User: The target is the antitoxin HigA-2 from Pseudomonadota: MSDILKAVHKTAKGLQKSGAINKTTMRKFDALCLTTIHEFTPEQVRTLRQKNNLSQPVFARYFNVSDKLVKKWEQGESKPRGAALKMLSLAEKKGLEVIA
The starting antibody Fv is: VH: EVQLQESGPSLVKPSQTLSLTCSVTGDSISSIFWSWIRKFPGNKLEYMGYILRSRFTDYHPSLKSRISITRDTSKNQYYLQLNSVTTEDTATYYCASGGGSVWGAGTTVTVSS VL: DIVLTQSPATLSVTPGDSVSLSCRASQSISSNLHWYQQKSHESPRLLIKYASTSVSGIPSRFSGSGSGTDFTLSINSVETEDFGMYFCQQSSTDLGTFGGGTKLEIK

Predicted starting complex, target first:
């Protein structure tokens, strides 16, 4: 658990430095660590988005990623990793209010 | 169940600012974004823009220079301001939640001198 | 820009007929297509979301199908309250564009 949390935190910090996520979002991830992280399949990403009645662009805005990346996730051309995976796990379990 | 109701003037003169209010009522605020959509004479629908819980907004490119969408959480309201209107802005204006899961009743606004 | 083309523009039917309304996207939108109904003097109502997902409170005679670029709204046994406008809307890119609509009218 702690080694996994260290890896997630390191990845999230890199995303924060690149501007992919903001400090407020990072602190929500740092409150951590009661949320179980699991891989998201393309179908699981799409289900989370559709359950919340979101367009792909609005979904991308909530997770502070590009529209293109959301499309790649849902097409299976890439997988959510690092901070994005933690944010998706949080949103799935605790609702999108946590990300906002 | 969520209910939306538009309010504002039904007649606005060219070059003036159109200001509309959407009042949100009901026990469920499951929507995480709020929109303004208008329907022109001839049944053409246009998505004008939206506002998120964070107050991030995005607007139709043709409106970007003269549109503003804002919200007041304490009043459970959000607003449309459209500057410098012309007769081409005559339409029925709808507020909507979740991109169209729930629509307001609509308010018809005529722009004429 | 994604253009949604609805056909036919007008469809005249007798109550009891079954009908299909078409929406074609200028590029793939996967299943990000939604159908709305607007009756005279009413606001739009969501009928089908994400191409084929039913919406609570909508009669089962409404169903949707398709993915990619070609989408269909089916109404099995049209009732008198079904006459009005039908719009498709995409949620794959930008704010989301609407189709031009199909008017369903009594024959």
């Amino acid at each position: 658990m702690s080694d996994i949390l260290k890896a997630v935190h390191k990845t999230a910090k890199g995303l924060q430095k690149s501007g992919a996520i903001n400090k407020t979002t990072m602190r929500k991830f740092d409150a951590l660590c009661l949320t179980t992280i699991h891989e998201f399949t393309p179908e699981q990403v799409r289900t989370l988005r559709q359950k919340n009645n979101l367009s792909q662009p609005v979904f991308a805005r909530y997770f502070n990623v590009s529209d293109k990346l959301v499309k790649k996730w849902e097409q299976g051309e890439s997988k959510p990793r690092g901070a994005a995976l933690k944010m998706l796990s949080l949103a799935e379990k605790k609702g999108l209010e946590v990300i906002a | 169940e969520v209910q939306l109701q538009e309010s504002g003037p039904s007649l606005v003169k060219p070059s003036q600012t159109l200001s509309l209010t959407c009042s949100v009522t009901g026990d469920s605020i499951s929507s995480i974004f709020w929109s303004w959509i208008r329907k022109f004479p001839g049944n053409k629908l246009e998505y004008m823009g939206y506002i998120l819980r964070s107050r991030f907004t995005d607007y139709h490119p043709s409106l970007k220079s003269r549109i503003s969408i804002t919200r007041d959480t304490s009043k459970n309201q959000y607003y449309l301001q459209l500057n410098s209107v012309t007769t081409e802005d005559t339409a029925t204006y709808y507020c909507a939640s979740g991109g169209g899961s729930v629509w307001g009743a609509g308010t018809t606004v005529t722009v004429s001198s | 820009d994604i253009v949604l083309t609805q056909s036919p523009a007008t469809l005249s039917v007798t109550p009891g007929d079954s009908v299909s309304l078409s929406c074609r996207a200028s590029q793939s939108i996967s299943s990000n297509l939604h159908w709305y109904q607007q009756k005279s003097h009413e606001s739009p109502r969501l009928l089908i979301k994400y191409a084929s997902t039913s919406v609570s409170g909508i009669p089962s005679r409404f169903s949707g199908s398709g993915s990619g670029t070609d989408f269909t709204l089916s109404i099995n046994s049209v009732e008198t309250e079904d006459f009005g406008m039908y719009f498709c809307q995409q949620s794959s890119t930008d704010l989301g564009t609407f189709g031009g609509g199909t008017k369903l009218e009594i024959k």
How does it sit?

Expert: Every structure and binding outcome here is computed, not measured. H: and L: mark the heavy and light chains, each numbered sequentially; target residues have no prefix.

The Fv covers a mostly helical surface. H:I32, H:F33, H:Y50 and H:L52 meet a hydrophobic patch formed by L54, V58, Y62 and L96. The light chain hydrogen-bonds to R49, N53, L54, Q56 and K71.

User: What does L:S91G+L:S92M do in the first round?

Expert: Predicted binding is greatly reduced. These CDR-L3 serines hydrogen-bond to Q56, L:S91 through its backbone. Glycine may loosen the loop and methionine lacks the hydroxyl, but no reliable pose emerges to show this.

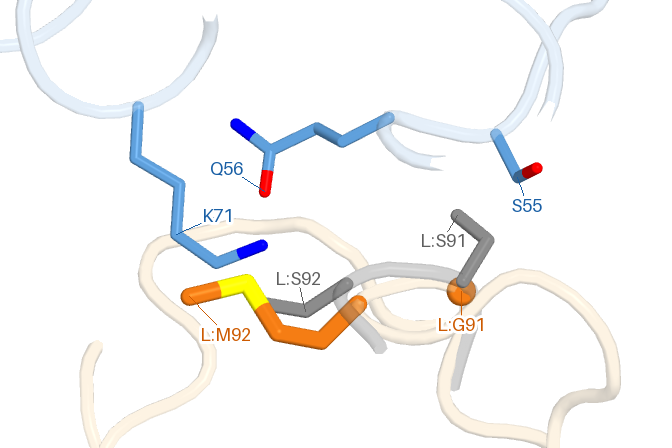
L:S91G+L:S92M overlaid on the earlier pose near S55, Q56 and K71, with old side chains gray, new ones orange and target residues blue. Dashes in these pictures mark polar contacts in a single prediction; the text follows the consensus of the predictions, so the two can differ.

User: And L:S92Y+L:T93R?

Expert: The pair is predicted to be strongly deleterious, and its placement is uncertain. L:T93 only grazes P57 and K71. Arginine there might repel K71, though the edits cannot be judged separately.

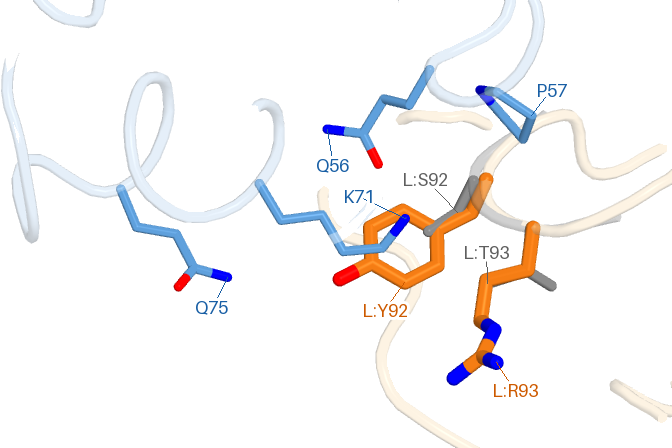
L:S92Y+L:T93R overlaid on the earlier pose near Q56, P57 and K71.

User: How about H:L52I+L:S92D?

Expert: Predicted binding is sharply reduced. H:L52 in CDR-H2 rests against Y62, where isoleucine's branching may fit differently. Aspartate could attract K71, but the model finds no dependable arrangement.

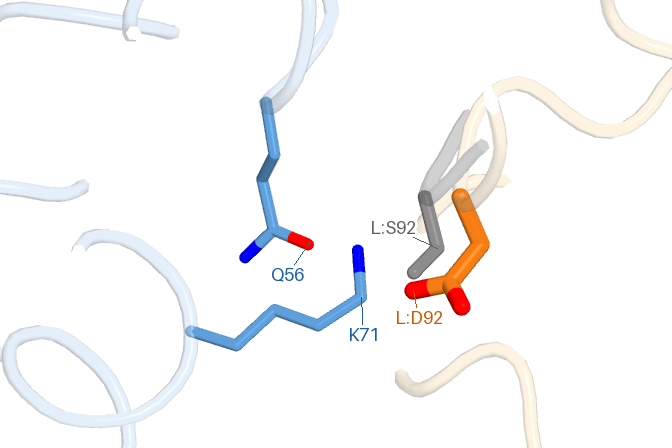
L:S92D with Q56 and K71.

User: What about H:S101Y+L:N32F+L:Y50R?

Expert: This is predicted to be highly deleterious, leaving the pose unresolved. H:S101 merely brushes N53. Phenylalanine cannot keep L:N32's hydrogen bond to R49, and arginine replaces a ring that lies against Q50 and bonds to the L54 backbone.

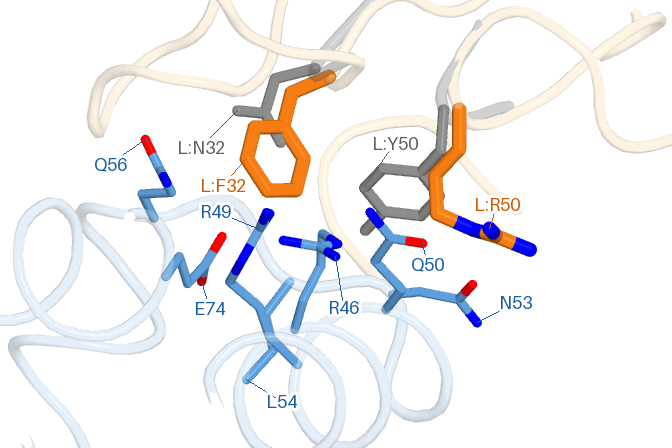
L:Y50R+L:N32F overlaid on the earlier pose near R49, Q50 and L54.

User: Next is H:I32R+H:Y50F.

Expert: Predicted binding is much reduced, with no settled pose. H:I32 in CDR-H1 nestles against L54, Y62 and L96, probably a poor place for a charge. H:Y50, beside V58, also loses its hydroxyl.

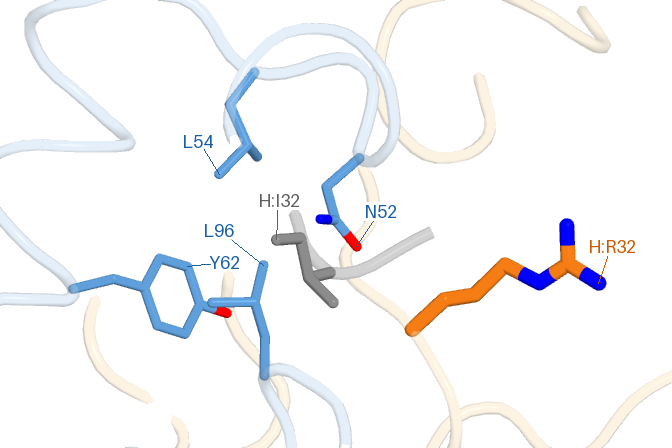
H:I32R overlaid on the earlier pose near L54, Y62 and L96.

User: What happens with L:K49L+L:Y50L?

Expert: They are predicted to be strongly deleterious. The new contacts are uncertain, but leucine side chains cannot reproduce the hydrogen bonds from framework L:K49 to N53 or from CDR-L2's L:Y50 to the L54 backbone.

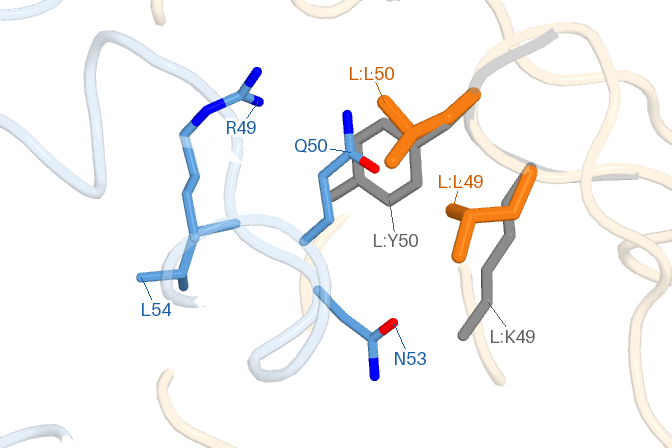
L:K49L+L:Y50L overlaid on the earlier pose near Q50, N53 and L54.

User: And H:L52M+H:R53G?

Expert: Predicted binding is reduced. These residues touch Y62 and A100, respectively. Methionine is more flexible and glycine has no side chain, so packing may suffer, though the pose is too doubtful to tell.

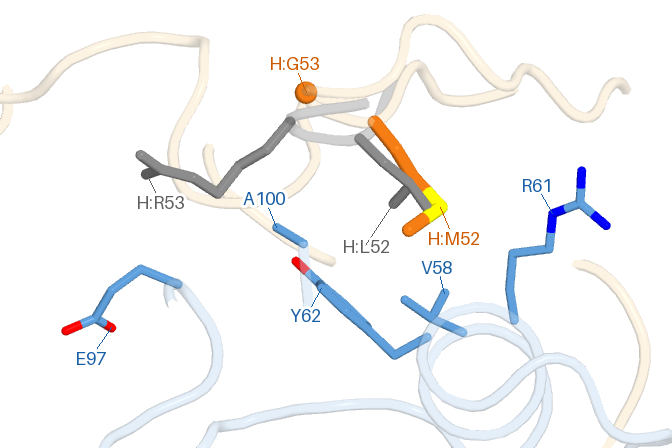
H:L52M+H:R53G with Y62, E97 and A100.

User: How does L:S92Q+L:D94I fare?

Expert: It is predicted to be highly deleterious, without a trustworthy pose. Glutamine lengthens a residue bonded to Q56, while isoleucine removes a negative charge at the edge of P57. Either could matter.

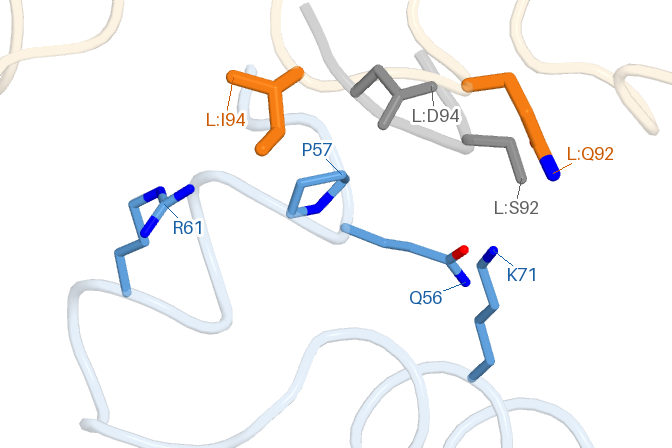
L:S92Q+L:D94I with Q56, P57, R61 and K71.

User: What about H:R53Y+L:K49L?

Expert: Predicted binding is greatly reduced, and no clear arrangement forms. A rigid ring replaces the arginine at A100, and the lysine that bonds to N53 is again gone.

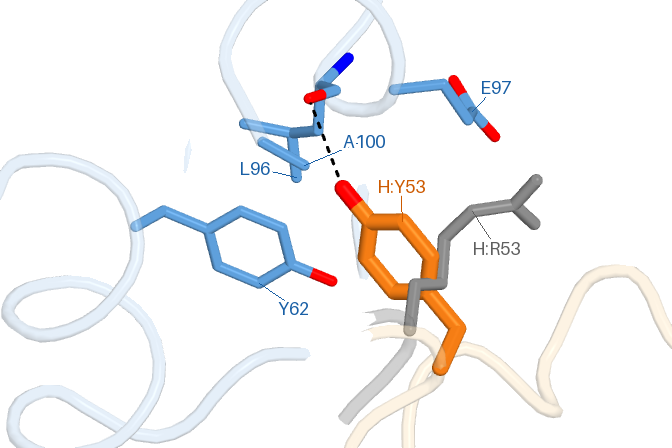
H:R53Y with Y62, E97 and A100.

User: And H:R53G+L:N32Y?

Expert: That is predicted to be strongly deleterious. Glycine gives up side-chain packing on A100, and tyrosine may be too bulky for CDR-L1's bond to R49. The uncertain pose leaves both ideas open.

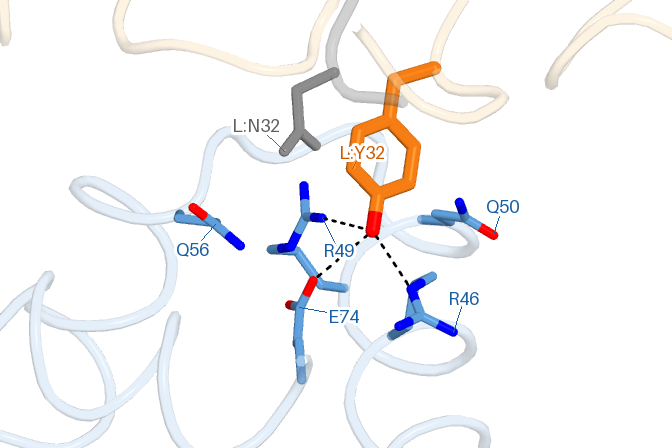
L:N32Y with R49, Q50 and Q56.

User: What does H:R53K+L:N32S+L:S92Q give?

Expert: Predicted binding is sharply reduced. Charge and polarity are preserved, but reach changes toward A100, R49 and Q56. Lacking a credible pose, I cannot single out a cause. The start remains the running best.

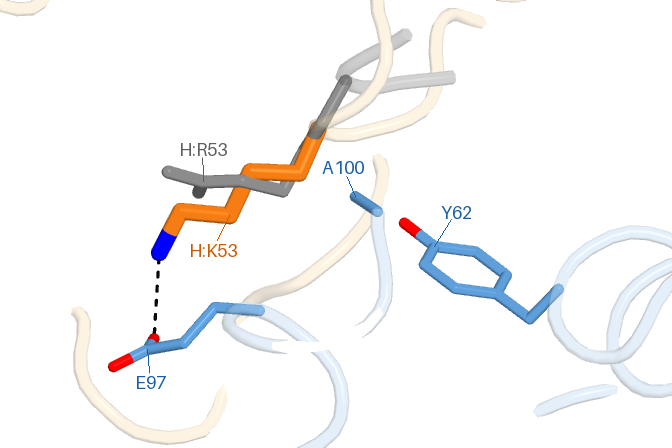
H:R53K with Y62, E97 and A100.

User: How about H:F33Q+H:G99I?

Expert: The pair is predicted to be beneficial and becomes the running best. H:Q33 keeps the old ring's contact with V58 but releases L54. In CDR-H3, where glycine made no lasting contact, H:I99 packs against N53 and L54, and its backbone hydrogen-bonds to that of N53. Isoleucine plausibly takes over covering L54, although neither edit appears alone. H:L52 also reaches V58, while H:R53 gains contact with E97 and bonds through its backbone to Y62.

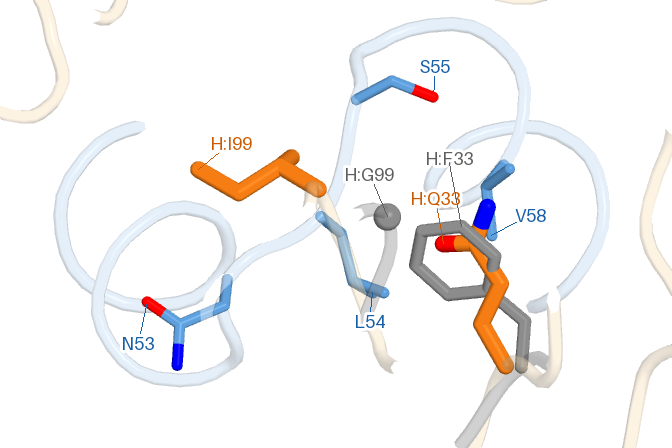
H:F33Q+H:G99I with N53, L54 and V58.

User: On that design, what does H:R53L+L:D94W do?

Expert: Predicted binding is greatly reduced. H:L53 retains arginine's contacts with Y62, E97 and A100, and L:W94 only skims S55 and P57, so the contacts do not explain it. Losing the positive charge beside E97, or the aspartate's negative one, may contribute.

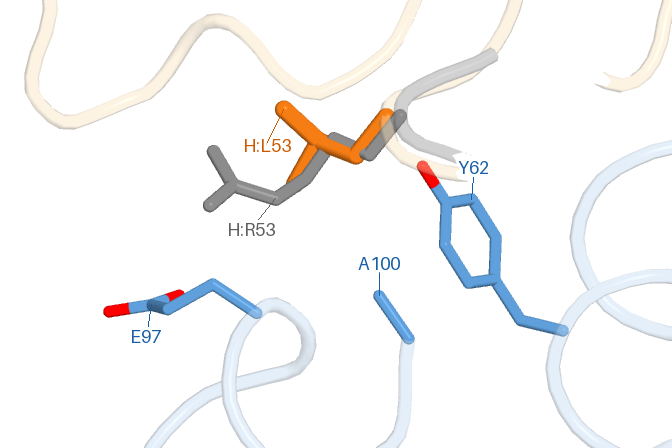
H:R53L with Y62, E97 and A100.

User: And H:R53M+L:Y50Q?

Expert: These are predicted to be strongly deleterious. H:M53 holds Y62 and E97 but loses A100. L:Q50 still touches the target's Q50 but drops the bond to the L54 backbone, and L:S92 loses its bond to Q56. New contacts from L:K49 to the Q50 backbone and L:D94 to P57 apparently do not compensate.

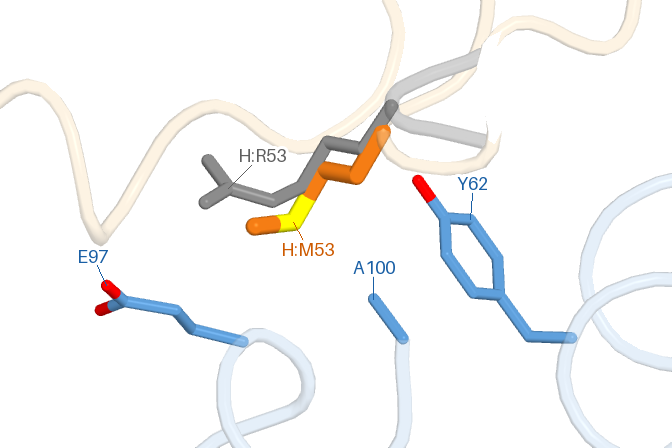
H:R53M with Y62, E97 and A100.

User: What about H:S54N+L:S92Y?

Expert: Predicted binding is improved, making this the running best. H:N54 reaches Y62, where serine had no stable contact. L:Y92 gives up the Q56 bond, keeps its backbone bond to K71 and now packs against that lysine, whose long carbon chain suits a ring.

H:R53 gains packing on Y62 and a bond to the E97 backbone, and H:D58 meets R61. The backbone bonds from H:I32 and H:R53 to Y62 disappear, as does the L:N32 bond to R49. Since L:S92Y also appears in round two, the predicted loss there probably reflects L:T93R or the different background.

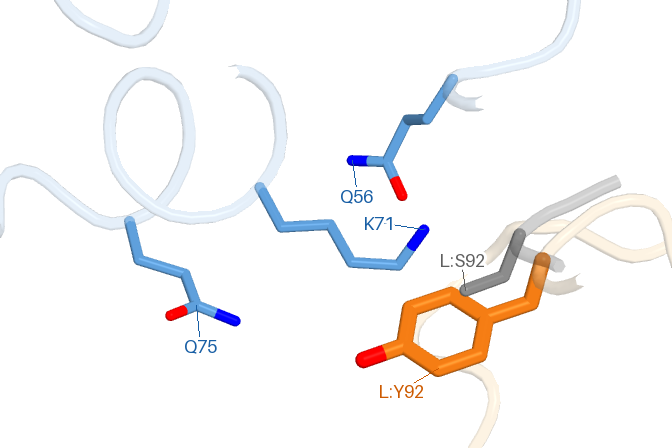
L:S92Y with Q56, K71 and Q75.

User: And H:D58A+H:G98D+L:S91D on top of that?

Expert: Together they are predicted to be beneficial and are carried forward. H:A58 surrenders a salt bridge with R61, but L:D94 forms one and settles against P57, so the arginine keeps an acidic partner. H:D98 packs against N53 and L:D91 against S55, polar neighbours their smaller predecessors only brushed in the preceding design. H:N54 gains A100, while H:R53 loses its E97 backbone bond and H:S101 leaves N53. The closer fit may explain the gain, but no edit is isolated.

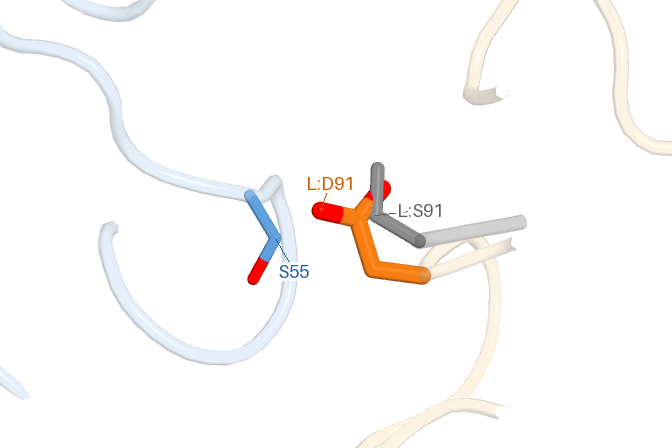
L:S91D with S55.

User: Which design is best overall?

Expert: This last one, carrying H:F33Q+H:S54N+H:D58A+H:G98D+H:G99I+L:S91D+L:S92Y. Predicted binding is greatly improved over the start, and its interface is confidently modelled.

Its sequence is: VH: EVQLQESGPSLVKPSQTLSLTCSVTGDSISSIQWSWIRKFPGNKLEYMGYILRNRFTAYHPSLKSRISITRDTSKNQYYLQLNSVTTEDTATYYCASDIGSVWGAGTTVTVSS VL: DIVLTQSPATLSVTPGDSVSLSCRASQSISSNLHWYQQKSHESPRLLIKYASTSVSGIPSRFSGSGSGTDFTLSINSVETEDFGMYFCQQDYTDLGTFGGGTKLEIK

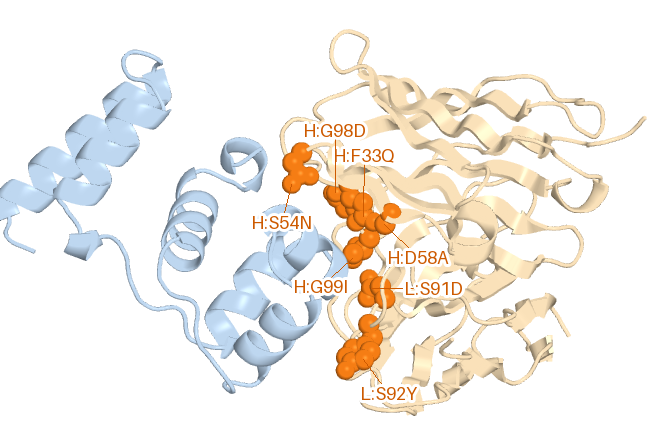
The whole final complex, with the target pale blue, the binder pale orange and side chains that differ from the start as orange spheres.

User: So what does this target want from a binder?

Expert: The predictions favor hydrophobic cover over L54, V58, Y62 and L96, supplied by H:I32, H:Y50, H:L52 and H:I99. Around it, they favor hydrogen bonds from L:K49 and the H:I99 backbone to N53, from L:Y50 to the L54 backbone, and from H:N54 to the Y62 backbone. R61 suits an acidic partner such as L:D94, backed by H:F56 packing and an H:Y50 hydrogen bond. K71 accommodates L:Y92's ring, N53 and S55 accept aspartates at H:98 and L:91, and H:R53's long, basic side chain spans Y62, E97 and A100.

They argue against charge at H:32, hydrophobic replacements for L:K49 or L:D94, and replacing H:R53 or L:Y50. Every round combines edits, so these cautions rest on combinations rather than single substitutions.